The target is a phage tail assembly protein from unclassified Paenibacillus, and the sequence shown may be only one domain of it.

Target sequence: MEEYKLSKPIEFDGKKIESLSLNLEGLSGTDIMLCEQEFRDRCRPGEIVELIEVNKLFLSILAARAAKVPFDVLGALSAKDFCRITVEVQAFLAP

Starting binder, a 67-residue minibinder: SREREEIERVVNKLSEKLERIARAPVIDEDLVREAEELIERLRKLPGAEKLYRFFKSIYERVLRRFQ

Here is the predicted structure of the unmutated complex.
């Protein structure tokens, strides 16, 4: 489990968030499949994404699940923190 | 660190370019050249070996669509 300290703390639902605890190693295959389903639910019907494994939306859904936070927390992050966190997820998925 | 920030910048740009190449109906030689340059930069960055191998394999898979 990695503690990711945000470069810019945010506020969500009246709570200050200064870090996210990413438990990527704790994700199961079922977690991945549920994240892919959530990703497809957020896409337009019939939208084709050729490379889901590099897609920022998909990676952010995985990050939210690994951190056990609502997805909207990821949307509230600064762009810098969002990009750094999604690269962490991407590095984890790399064989 | 400056190297980690560069890795993140390269990965973000490369992800965007590979999706564009994969979606195109015909090969886009300018995008392919740009992706190759980013992959080479990633290869030279310390700490990026797993990401380099990951993106290299995706790049090769994407290009096979045009053969």

Every structure and every outcome described here comes from a model's computation; nothing has been measured in the laboratory, so whether any of these designs really binds is unknown.

Glu19 sits on the binder's first helix. If E19Q is the only replacement made to the parent sequence (the best design so far, here the starting binder), how does predicted binding change?

It hardly moves: the replacement is predicted to be neutral, and the parent sequence stays as it is. Glu19 hydrogen-bonds through its side chain to the backbone of the target's Glu50 and Leu51 and lies against Glu50. Gln19 loses those hydrogen bonds but rests on the target's Leu51 and Val54 instead. The likely reason for the even result is that glutamine, similar in size and still polar, makes up in new contact what it loses.

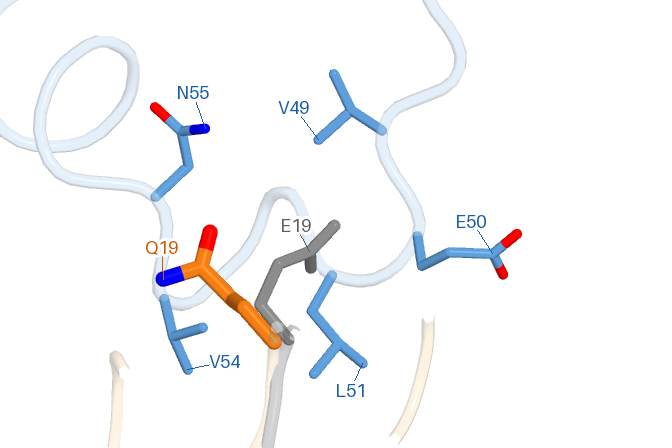
E19Q in close-up, with the old side chain in gray, the new one in orange and the target's Val49, Glu50, Leu51, Val54 and Asn55 in blue. Dashes in these pictures mark polar contacts in a single prediction; only those that persist from model to model count as bonds in the text.

What if the parent sequence takes R4E/K13Q/F55H, two replacements on the first helix and one on the third?

The calculation sees no real difference, so none of the three is carried forward. Arg4 has a salt bridge with the target's Glu88 but also sits near the like-charged Arg84; Glu4 has no lasting contact with either. Residue 13 has no steady contact before or after. Phe55 rests on the target's Val54, whereas His55 hydrogen-bonds to Gln90. One plausible inference is that the polar contact gained at position 55 offsets the greasy one lost, though the three changes cannot be separated here.

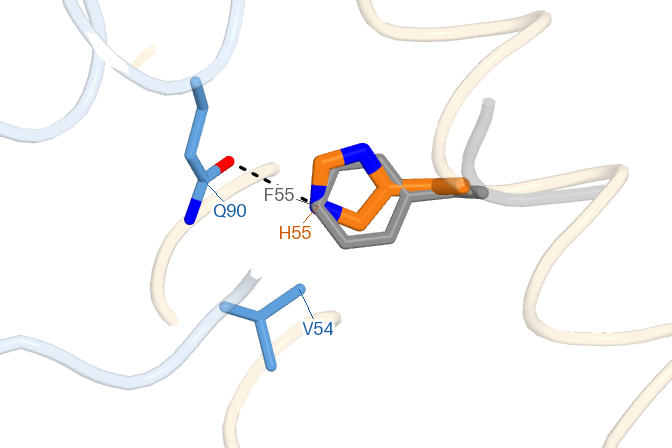
F55H in close-up, with the target's Val54 and Gln90.

Now consider E19D/K50F, which shortens an acid on the first helix and puts an aromatic ring on the third. Does the calculation favor the pair?

It strongly disfavors it: this is a far poorer predicted binder, and the parent sequence is kept. Before the change, Glu19 holds the backbone of the target's Glu50 and Leu51, while Lys50 only grazes Ala94. The model does not place the variant reliably, so its new contacts cannot be read. Aspartate keeps the charge but is shorter, and may not reach as glutamate does; the large, greasy Phe50 could equally be at fault.

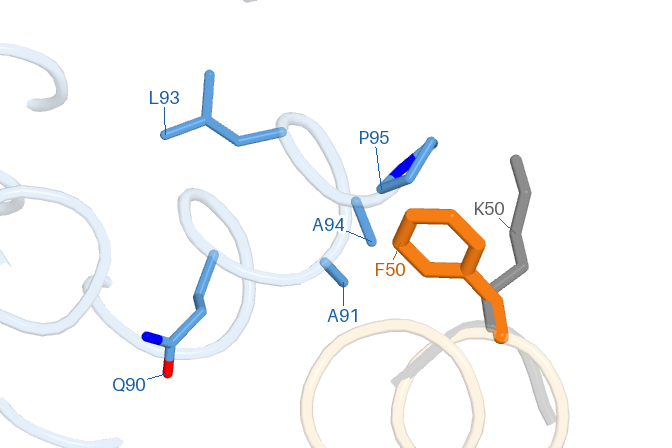
K50F in close-up, the variant laid onto the earlier design's pose, with the target's Gln90, Ala91, Leu93, Ala94 and Pro95.

What does R4E do when it is the only replacement?

Predicted affinity stays about level, and Arg4 remains in the parent sequence. The swap gives up the salt bridge with the target's Glu88, and Glu4 finds no steady partner. It also removes a positive charge from beside the target's Arg84, so a lost attraction and a relieved repulsion may roughly cancel. Elsewhere, the binder's Glu19 gains contact with Val49 and its Phe54 loses Pro95.

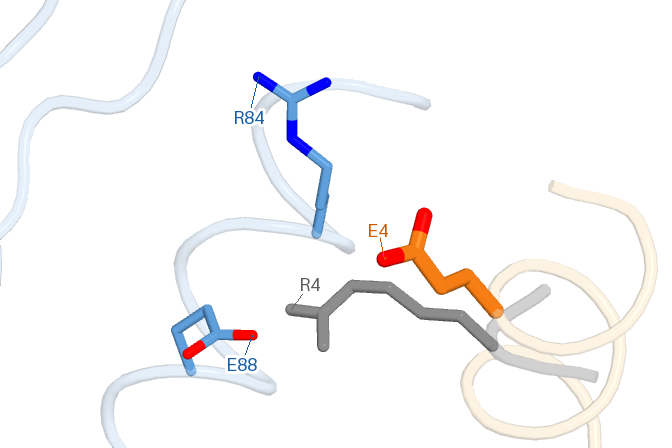
R4E in close-up, with the target's Arg84 and Glu88.

Next to it on the first helix is Glu5. How does the parent sequence respond to E5Y?

With near indifference: the replacement is predicted to be neutral and is not kept. Glu5 makes only marginal contact with the target's Lys80, and Tyr5 has no lasting contact at all. There seems to be little at this position to lose, and the aromatic ring finds nothing to gain. The binder's Glu19 picks up contact with the target's Val49, without a visible benefit.

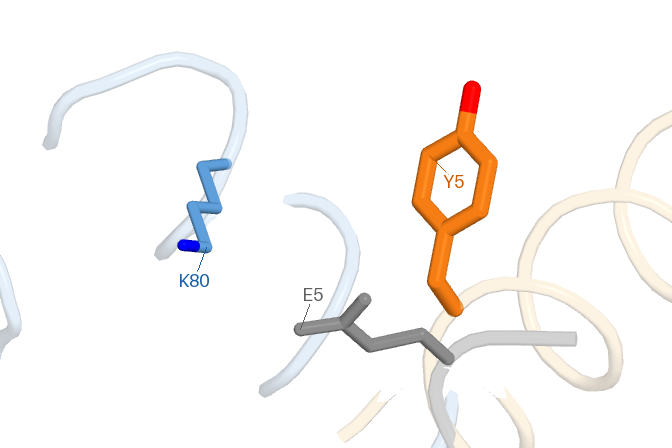
E5Y in close-up, with the target's Lys80.

What should be expected of S15W/R23I/V62M, which adds bulk or greasiness at three places along the interface?

This variant is predicted to bind far worse, and the parent sequence is unchanged. In the parent, Ser15 lies against the target's Val54, Arg23 hydrogen-bonds to the backbone of Ile48, and Val62 rests on Leu51. The variant's placement is too uncertain to show what replaces these contacts. Tryptophan is much larger than serine and may not fit at position 15, but the trial does not isolate it from the other two changes.

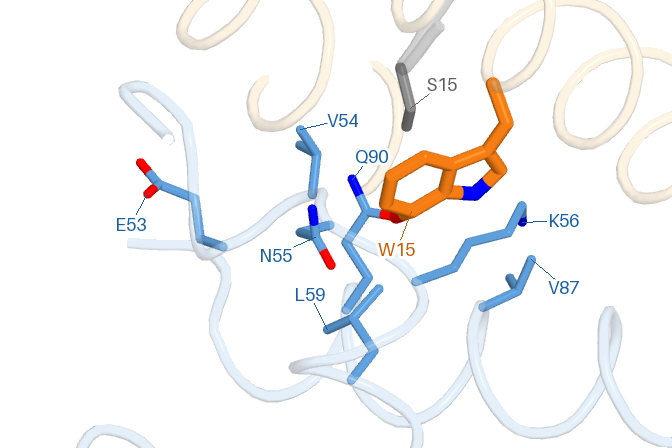
S15W in close-up, with the target's Glu53, Val54, Asn55, Lys56, Leu59, Val87 and Gln90.

Would gentler changes on the same helix, S15T/L18M, fare differently against the parent sequence?

Predicted affinity still falls, plainly though not drastically, and neither replacement is adopted. Ser15 rests on the target's Val54, and Leu18 has only slight contact with Leu51. The variant has no dependable predicted pose, so the contacts do not explain the drop. Even the small added bulk of threonine could matter where serine sits, but L18M may share the blame.

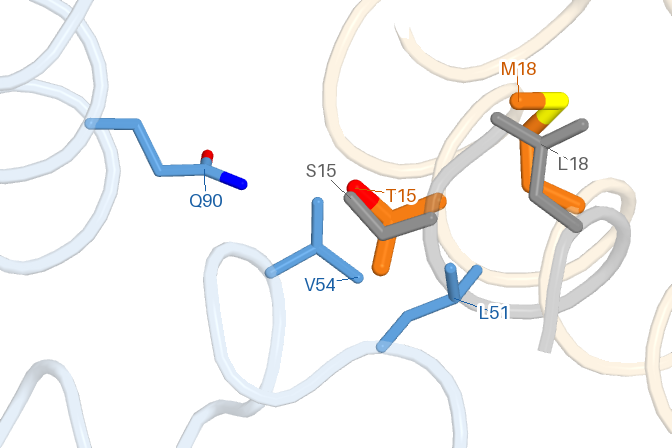
S15T and L18M in close-up, with the target's Leu51, Val54 and Gln90.

Consider E8V/S15D, which removes a charge at one point on the first helix and adds one at another. What happens?

The calculation favors this pair by a wide margin, and both replacements enter the parent sequence. Glu8 has a salt bridge with the target's Arg84; Val8 gives that up, but nestles against Cys83, Arg84 and Val87. Asp15 keeps serine's contact with Val54 and adds a salt bridge with Lys56 and a hydrogen bond to Gln90. The new acid's attraction to a lysine is a likely contributor, though the trial does not divide the gain between the two positions.

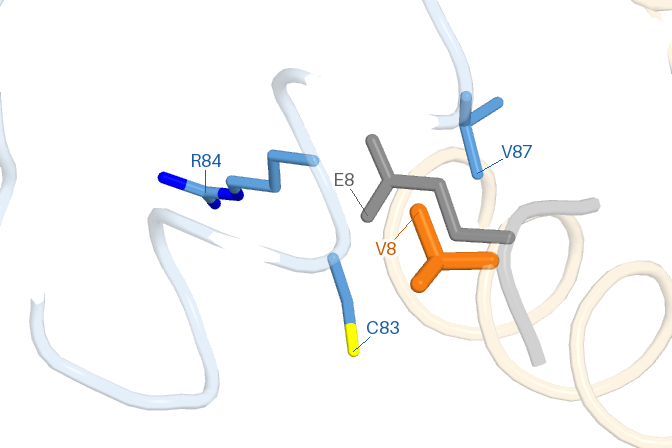
E8V in close-up, with the target's Cys83, Arg84 and Val87.

Starting from this new parent sequence, what do V11Q/N12F/K50R do together?

They make a poorer predicted binder, so the parent sequence stands. Gln11 still touches the target's Val87 and adds hydrogen bonds to Thr86 and Gln90, and Arg50 gains a hydrogen bond to the backbone of Ala91. Phe12, however, only lies against Lys56, where Asn12 hydrogen-bonds to it. Away from the changes, Arg4 loses its salt bridge with Glu88 and Val8 loses Val87. Swapping a small polar residue for a large greasy one at position 12 may outweigh the added polar contacts, but this is not isolated.

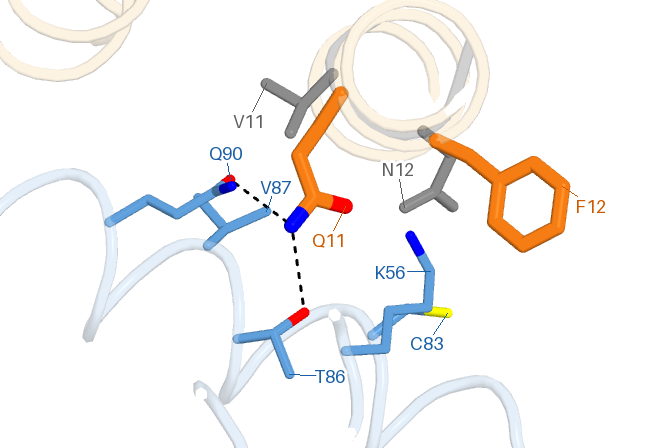
V11Q and N12F in close-up, with the target's Lys56, Cys83, Thr86, Val87 and Gln90.

What if the parent sequence receives A22L/F54I, which enlarges one greasy residue and trims another?

The pair is predicted to be strongly deleterious and is dropped. Phe54, on the third helix, spans the target's Glu53, Gln90, Leu93 and Ala94; Ile54 reaches only Ala91 and Ala94. Leu22 keeps alanine's contact with the target's Leu51 but loses Glu50. Isoleucine lacks the broad aromatic face of phenylalanine, which may explain part of the fall, though A22L came with it.

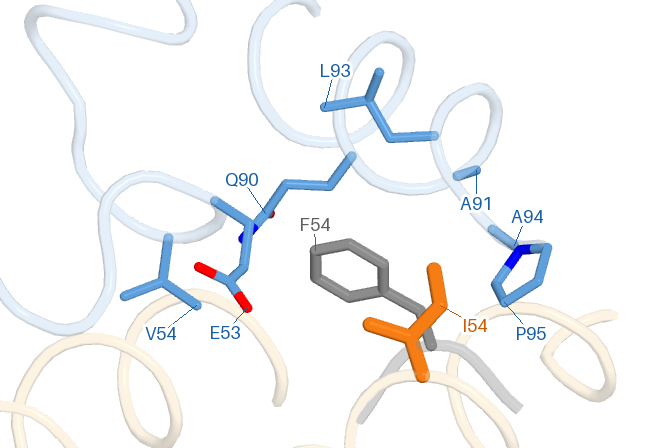
F54I in close-up, with the target's Glu53, Val54, Gln90, Ala91, Leu93, Ala94 and Pro95.

Val11 faces the target's Val87. Made alone, does V11A raise or lower predicted affinity?

It raises it, by a clear margin, and alanine joins the parent sequence. Ala11 still touches the target's Val87, while the binder's Ile58 loses its contact with Glu53. No new contact accounts for the improvement. A reasonable inference is that the smaller side chain fits more easily at this spot.

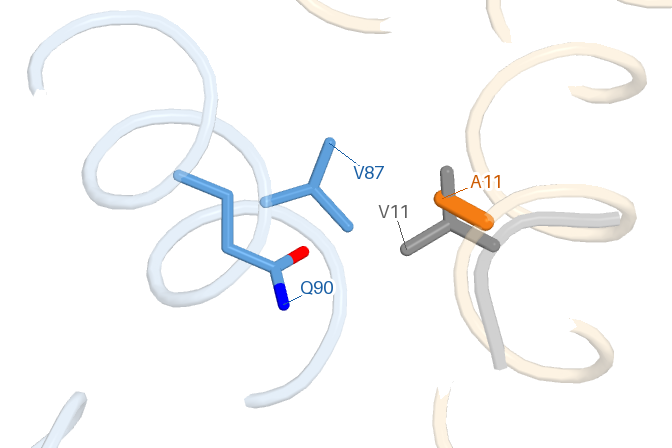
V11A in close-up, with the target's Val87 and Gln90.

How does the updated parent sequence take E19Y/F54L, one aromatic ring gained and another given up?

Badly: predicted affinity falls far, and the parent sequence is retained. Tyr19 has only slight contact with the target's Leu51 and Val54, and the hydrogen bonds from Glu19 to the backbone of Glu50 and Leu51 are gone. Leu54 still meets Gln90 and Ala94 and gains Pro95, but loses Glu53 and Leu93. Ala22 and Arg23 also come away from Glu50. Losing the acid at 19 and the ring at 54 may both hurt; the trial cannot say which matters more.

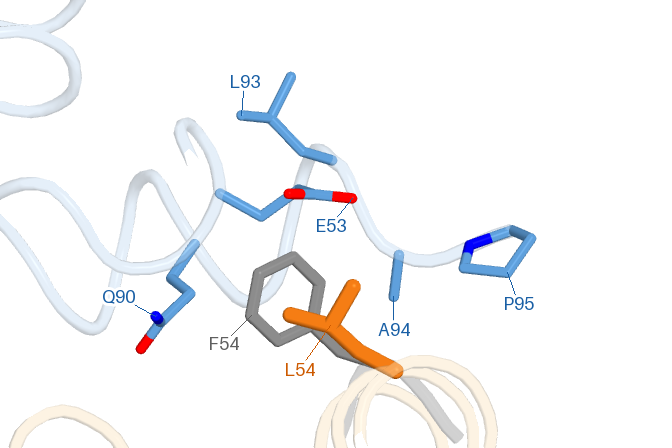
F54L in close-up, with the target's Glu53, Gln90, Leu93, Ala94 and Pro95.

Aspartate and glutamate carry the same charge. Does D15E, made together with I58Q on the third helix, preserve predicted binding?

No, the combination is a far poorer predicted binder and is not carried forward. Asp15 touches the target's Val54, pairs with Lys56 and hydrogen-bonds to Gln90, while Ile58 rests on Leu51. The variant's pose is unreliable, so the fate of these contacts is unknown. Glutamate is longer and may not fit where aspartate does, yet putting polar glutamine in place of greasy isoleucine is just as credible a cause.

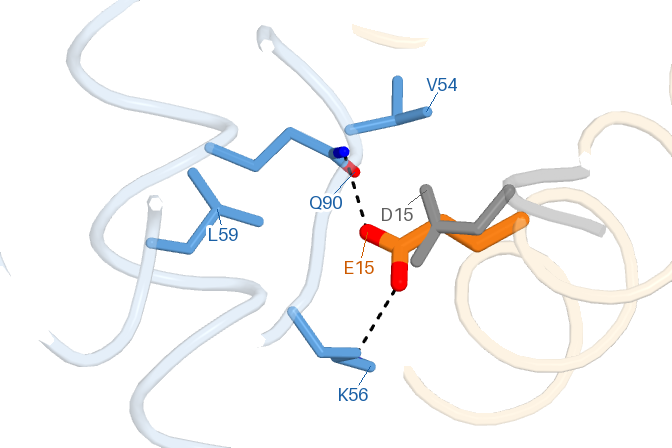
D15E in close-up, with the target's Val54, Lys56, Leu59 and Gln90.

What becomes of the parent sequence under L18Q/V62F/R65Y?

It is predicted to bind much worse, so all three replacements are set aside. Leu18 has only a light touch on the target's Leu51, Val62 rests firmly on that same residue, and Arg65 has a salt bridge with Glu50. No trustworthy pose shows what the new side chains do. Tyrosine carries no positive charge to pair with Glu50, which may be one part of the loss among three.

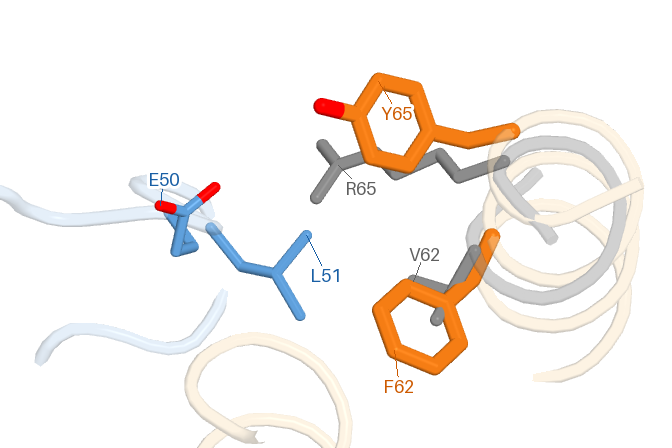
R65Y and V62F in close-up, the variant laid onto the earlier design's pose, with the target's Glu50 and Leu51.

Three changes fall on the third helix in F55G/S57R/R61Y. How do they compare with the parent sequence?

The calculation disfavors them heavily, and the parent sequence is left alone. Arg61 has a salt bridge with the target's Glu53, and Tyr61 has no steady contact. Gly55 gives up phenylalanine's slight contacts with Val54 and Gln90, while Arg57 touches Pro95 as lightly as serine does. On the first helix, Asp15 loses its salt bridge with Lys56. The missing positive charge opposite Glu53 is a likely factor, though not an isolated one.

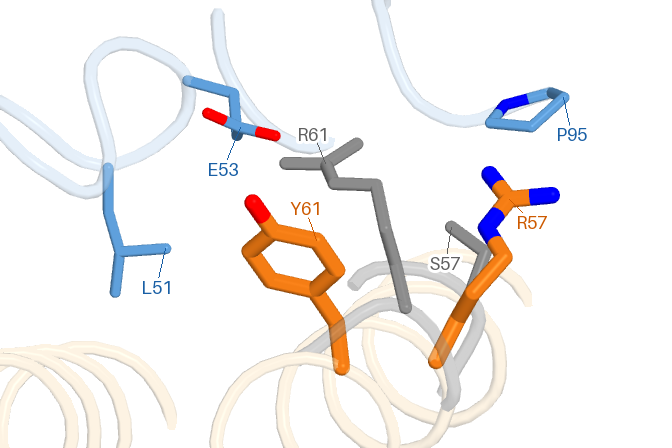
R61Y and S57R in close-up, with the target's Leu51, Glu53 and Pro95.

Tyrosine keeps the aromatic ring of phenylalanine. What results when F54Y is made along with N12T/V62G?

A large predicted loss results, and the parent sequence remains. Tyr54 keeps all of phenylalanine's contacts and adds a hydrogen bond to the backbone of the target's Glu53, so position 54 offers no obvious explanation. Thr12 only skims Lys56 and Cys83, without asparagine's hydrogen bond, and Gly62 no longer reaches Leu51. Glu19 also lets go of Glu50 and Leu51. Glycine has no side chain to cover a greasy neighbor, which may contribute.

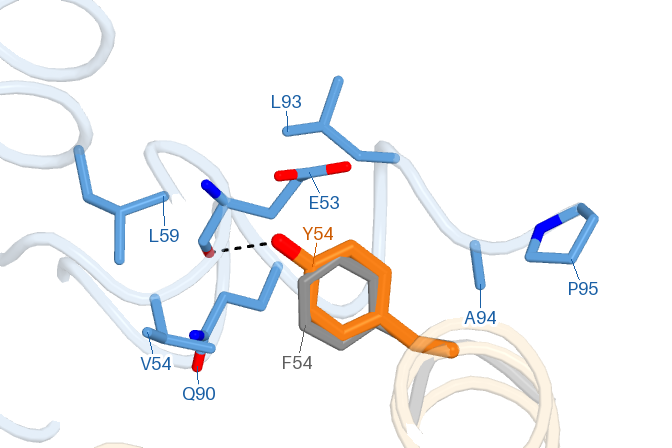
F54Y in close-up, with the target's Glu53, Val54, Leu59, Gln90, Leu93, Ala94 and Pro95.

Arg23 lies near the end of the first helix. What is the effect of R23S by itself?

Next to none: the replacement is predicted to be neutral, and Arg23 stays in the parent sequence. In the current pose, arginine rests against the target's Glu50, and the much smaller Ser23 has only slight contact there. Since trimming the side chain costs so little, the contact made by arginine probably adds little to predicted affinity.

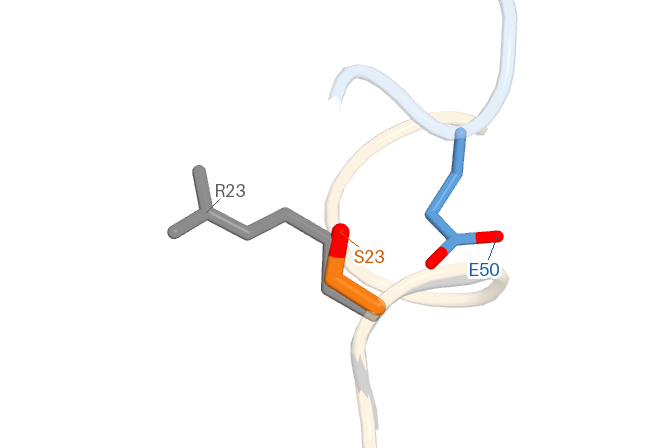
R23S in close-up, with the target's Glu50.

What does the calculation make of R20E/L51V/R65K, a charge reversal, a trimmed greasy residue and a swap between two positive ones?

It favors them: predicted affinity rises plainly, and all three join the parent sequence. Residue 20 has no steady target contact before or after. Val51 keeps the binder's contact with Val87 but gives up Gln90 and Ala91, and Lys65 preserves the salt bridge with Glu50. Nearby, Phe54 gains Val54, Phe55 gains Gln90 and Ser57 gains Pro95. The smaller valine may let these neighbors sit closer, but the contacts do not settle which replacement helps.

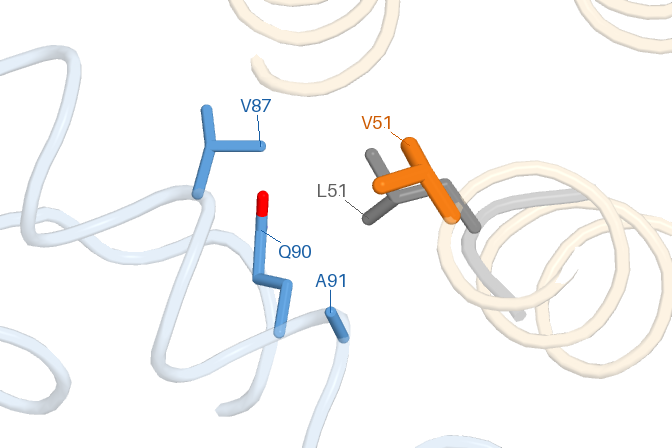
L51V in close-up, with the target's Val87, Gln90 and Ala91.

Finally, how does that parent sequence respond to N12V/E19F/V62L, which makes two polar positions greasy and enlarges a third that already is?

It is predicted to bind far worse, and the parent sequence holds. Asn12 hydrogen-bonds to the target's Lys56 and touches Cys83; Glu19 bonds to the backbone of Glu50 and Leu51; Val62 rests on Leu51. The variant's pose is too uncertain to compare directly. Neither valine nor phenylalanine can make the side-chain hydrogen bonds of the residues they replace, a likely but unseparated cause.

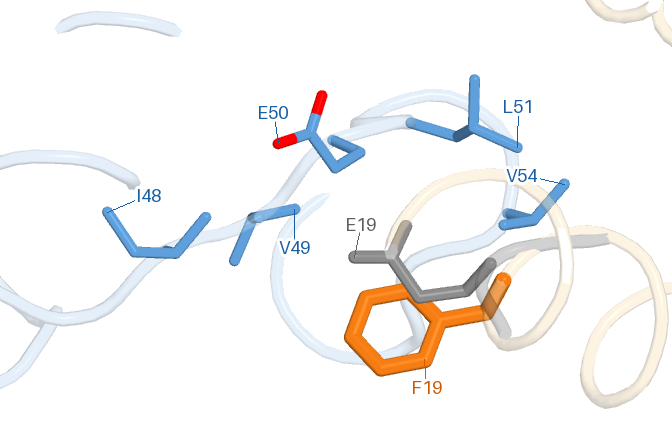
E19F in close-up, the variant laid onto the earlier design's pose, with the target's Ile48, Val49, Glu50, Leu51 and Val54.

The overall best is therefore the starting binder with E8V/V11A/S15D/R20E/L51V/R65K, and it is predicted to bind far better than the start.

Final binder: SREREEIVRVANKLDEKLEEIARAPVIDEDLVREAEELIERLRKLPGAEKVYRFFKSIYERVLRKFQ

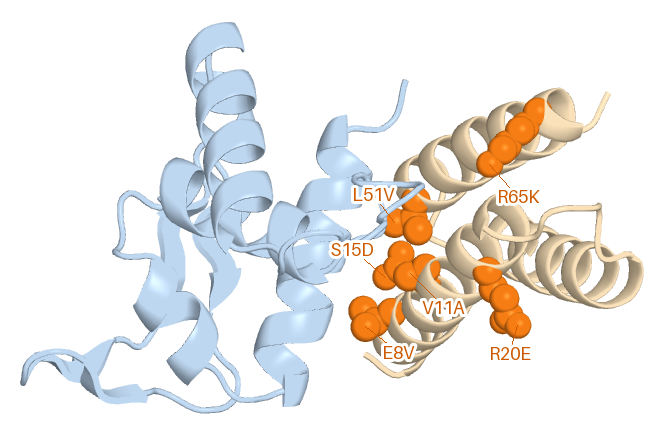
The whole final complex, with the target in pale blue, the binder in pale orange and the side chains that differ from the start as orange spheres.

What, then, does this target want from a binder? Along the first helix, the predictions favor small or modest greasy side chains facing the target's Val87: alanine at 11, supported by a trial of its own, and valine at 8, whose gain arrived together with S15D. Position 15 favors a short acid that can reach Lys56 and Gln90; tryptophan, threonine and glutamate all appear in losing combinations. Asparagine at 12 looks worth keeping for its hydrogen bond to Lys56, since phenylalanine, threonine and valine all accompany losses. Position 19 wants a polar side chain of glutamate's length: glutamine is tolerated, while aspartate, tyrosine and phenylalanine occur only in much poorer variants.

On the third helix, phenylalanine at 54 covers a broad patch from Glu53 to Ala94, and isoleucine and leucine both come with large losses. Tyrosine does too, but it keeps the contacts, so its own effect is open. Valine suits 51 and, apparently, 62, where methionine, phenylalanine, glycine and leucine all coincide with large losses. Positive charges belong at 61 and 65, facing Glu53 and Glu50; lysine serves at 65, while tyrosine at either place accompanies a steep fall.

Positions 4, 5 and 23 are more forgiving, as the single replacements tried there change little. What the predictions advise against is added bulk at 15, greasy residues in place of the polar ones at 12 and 19, and loss of the positive charges near Glu50 and Glu53. Most of these warnings rest on replacements made together, so they are best treated as leads to test one at a time.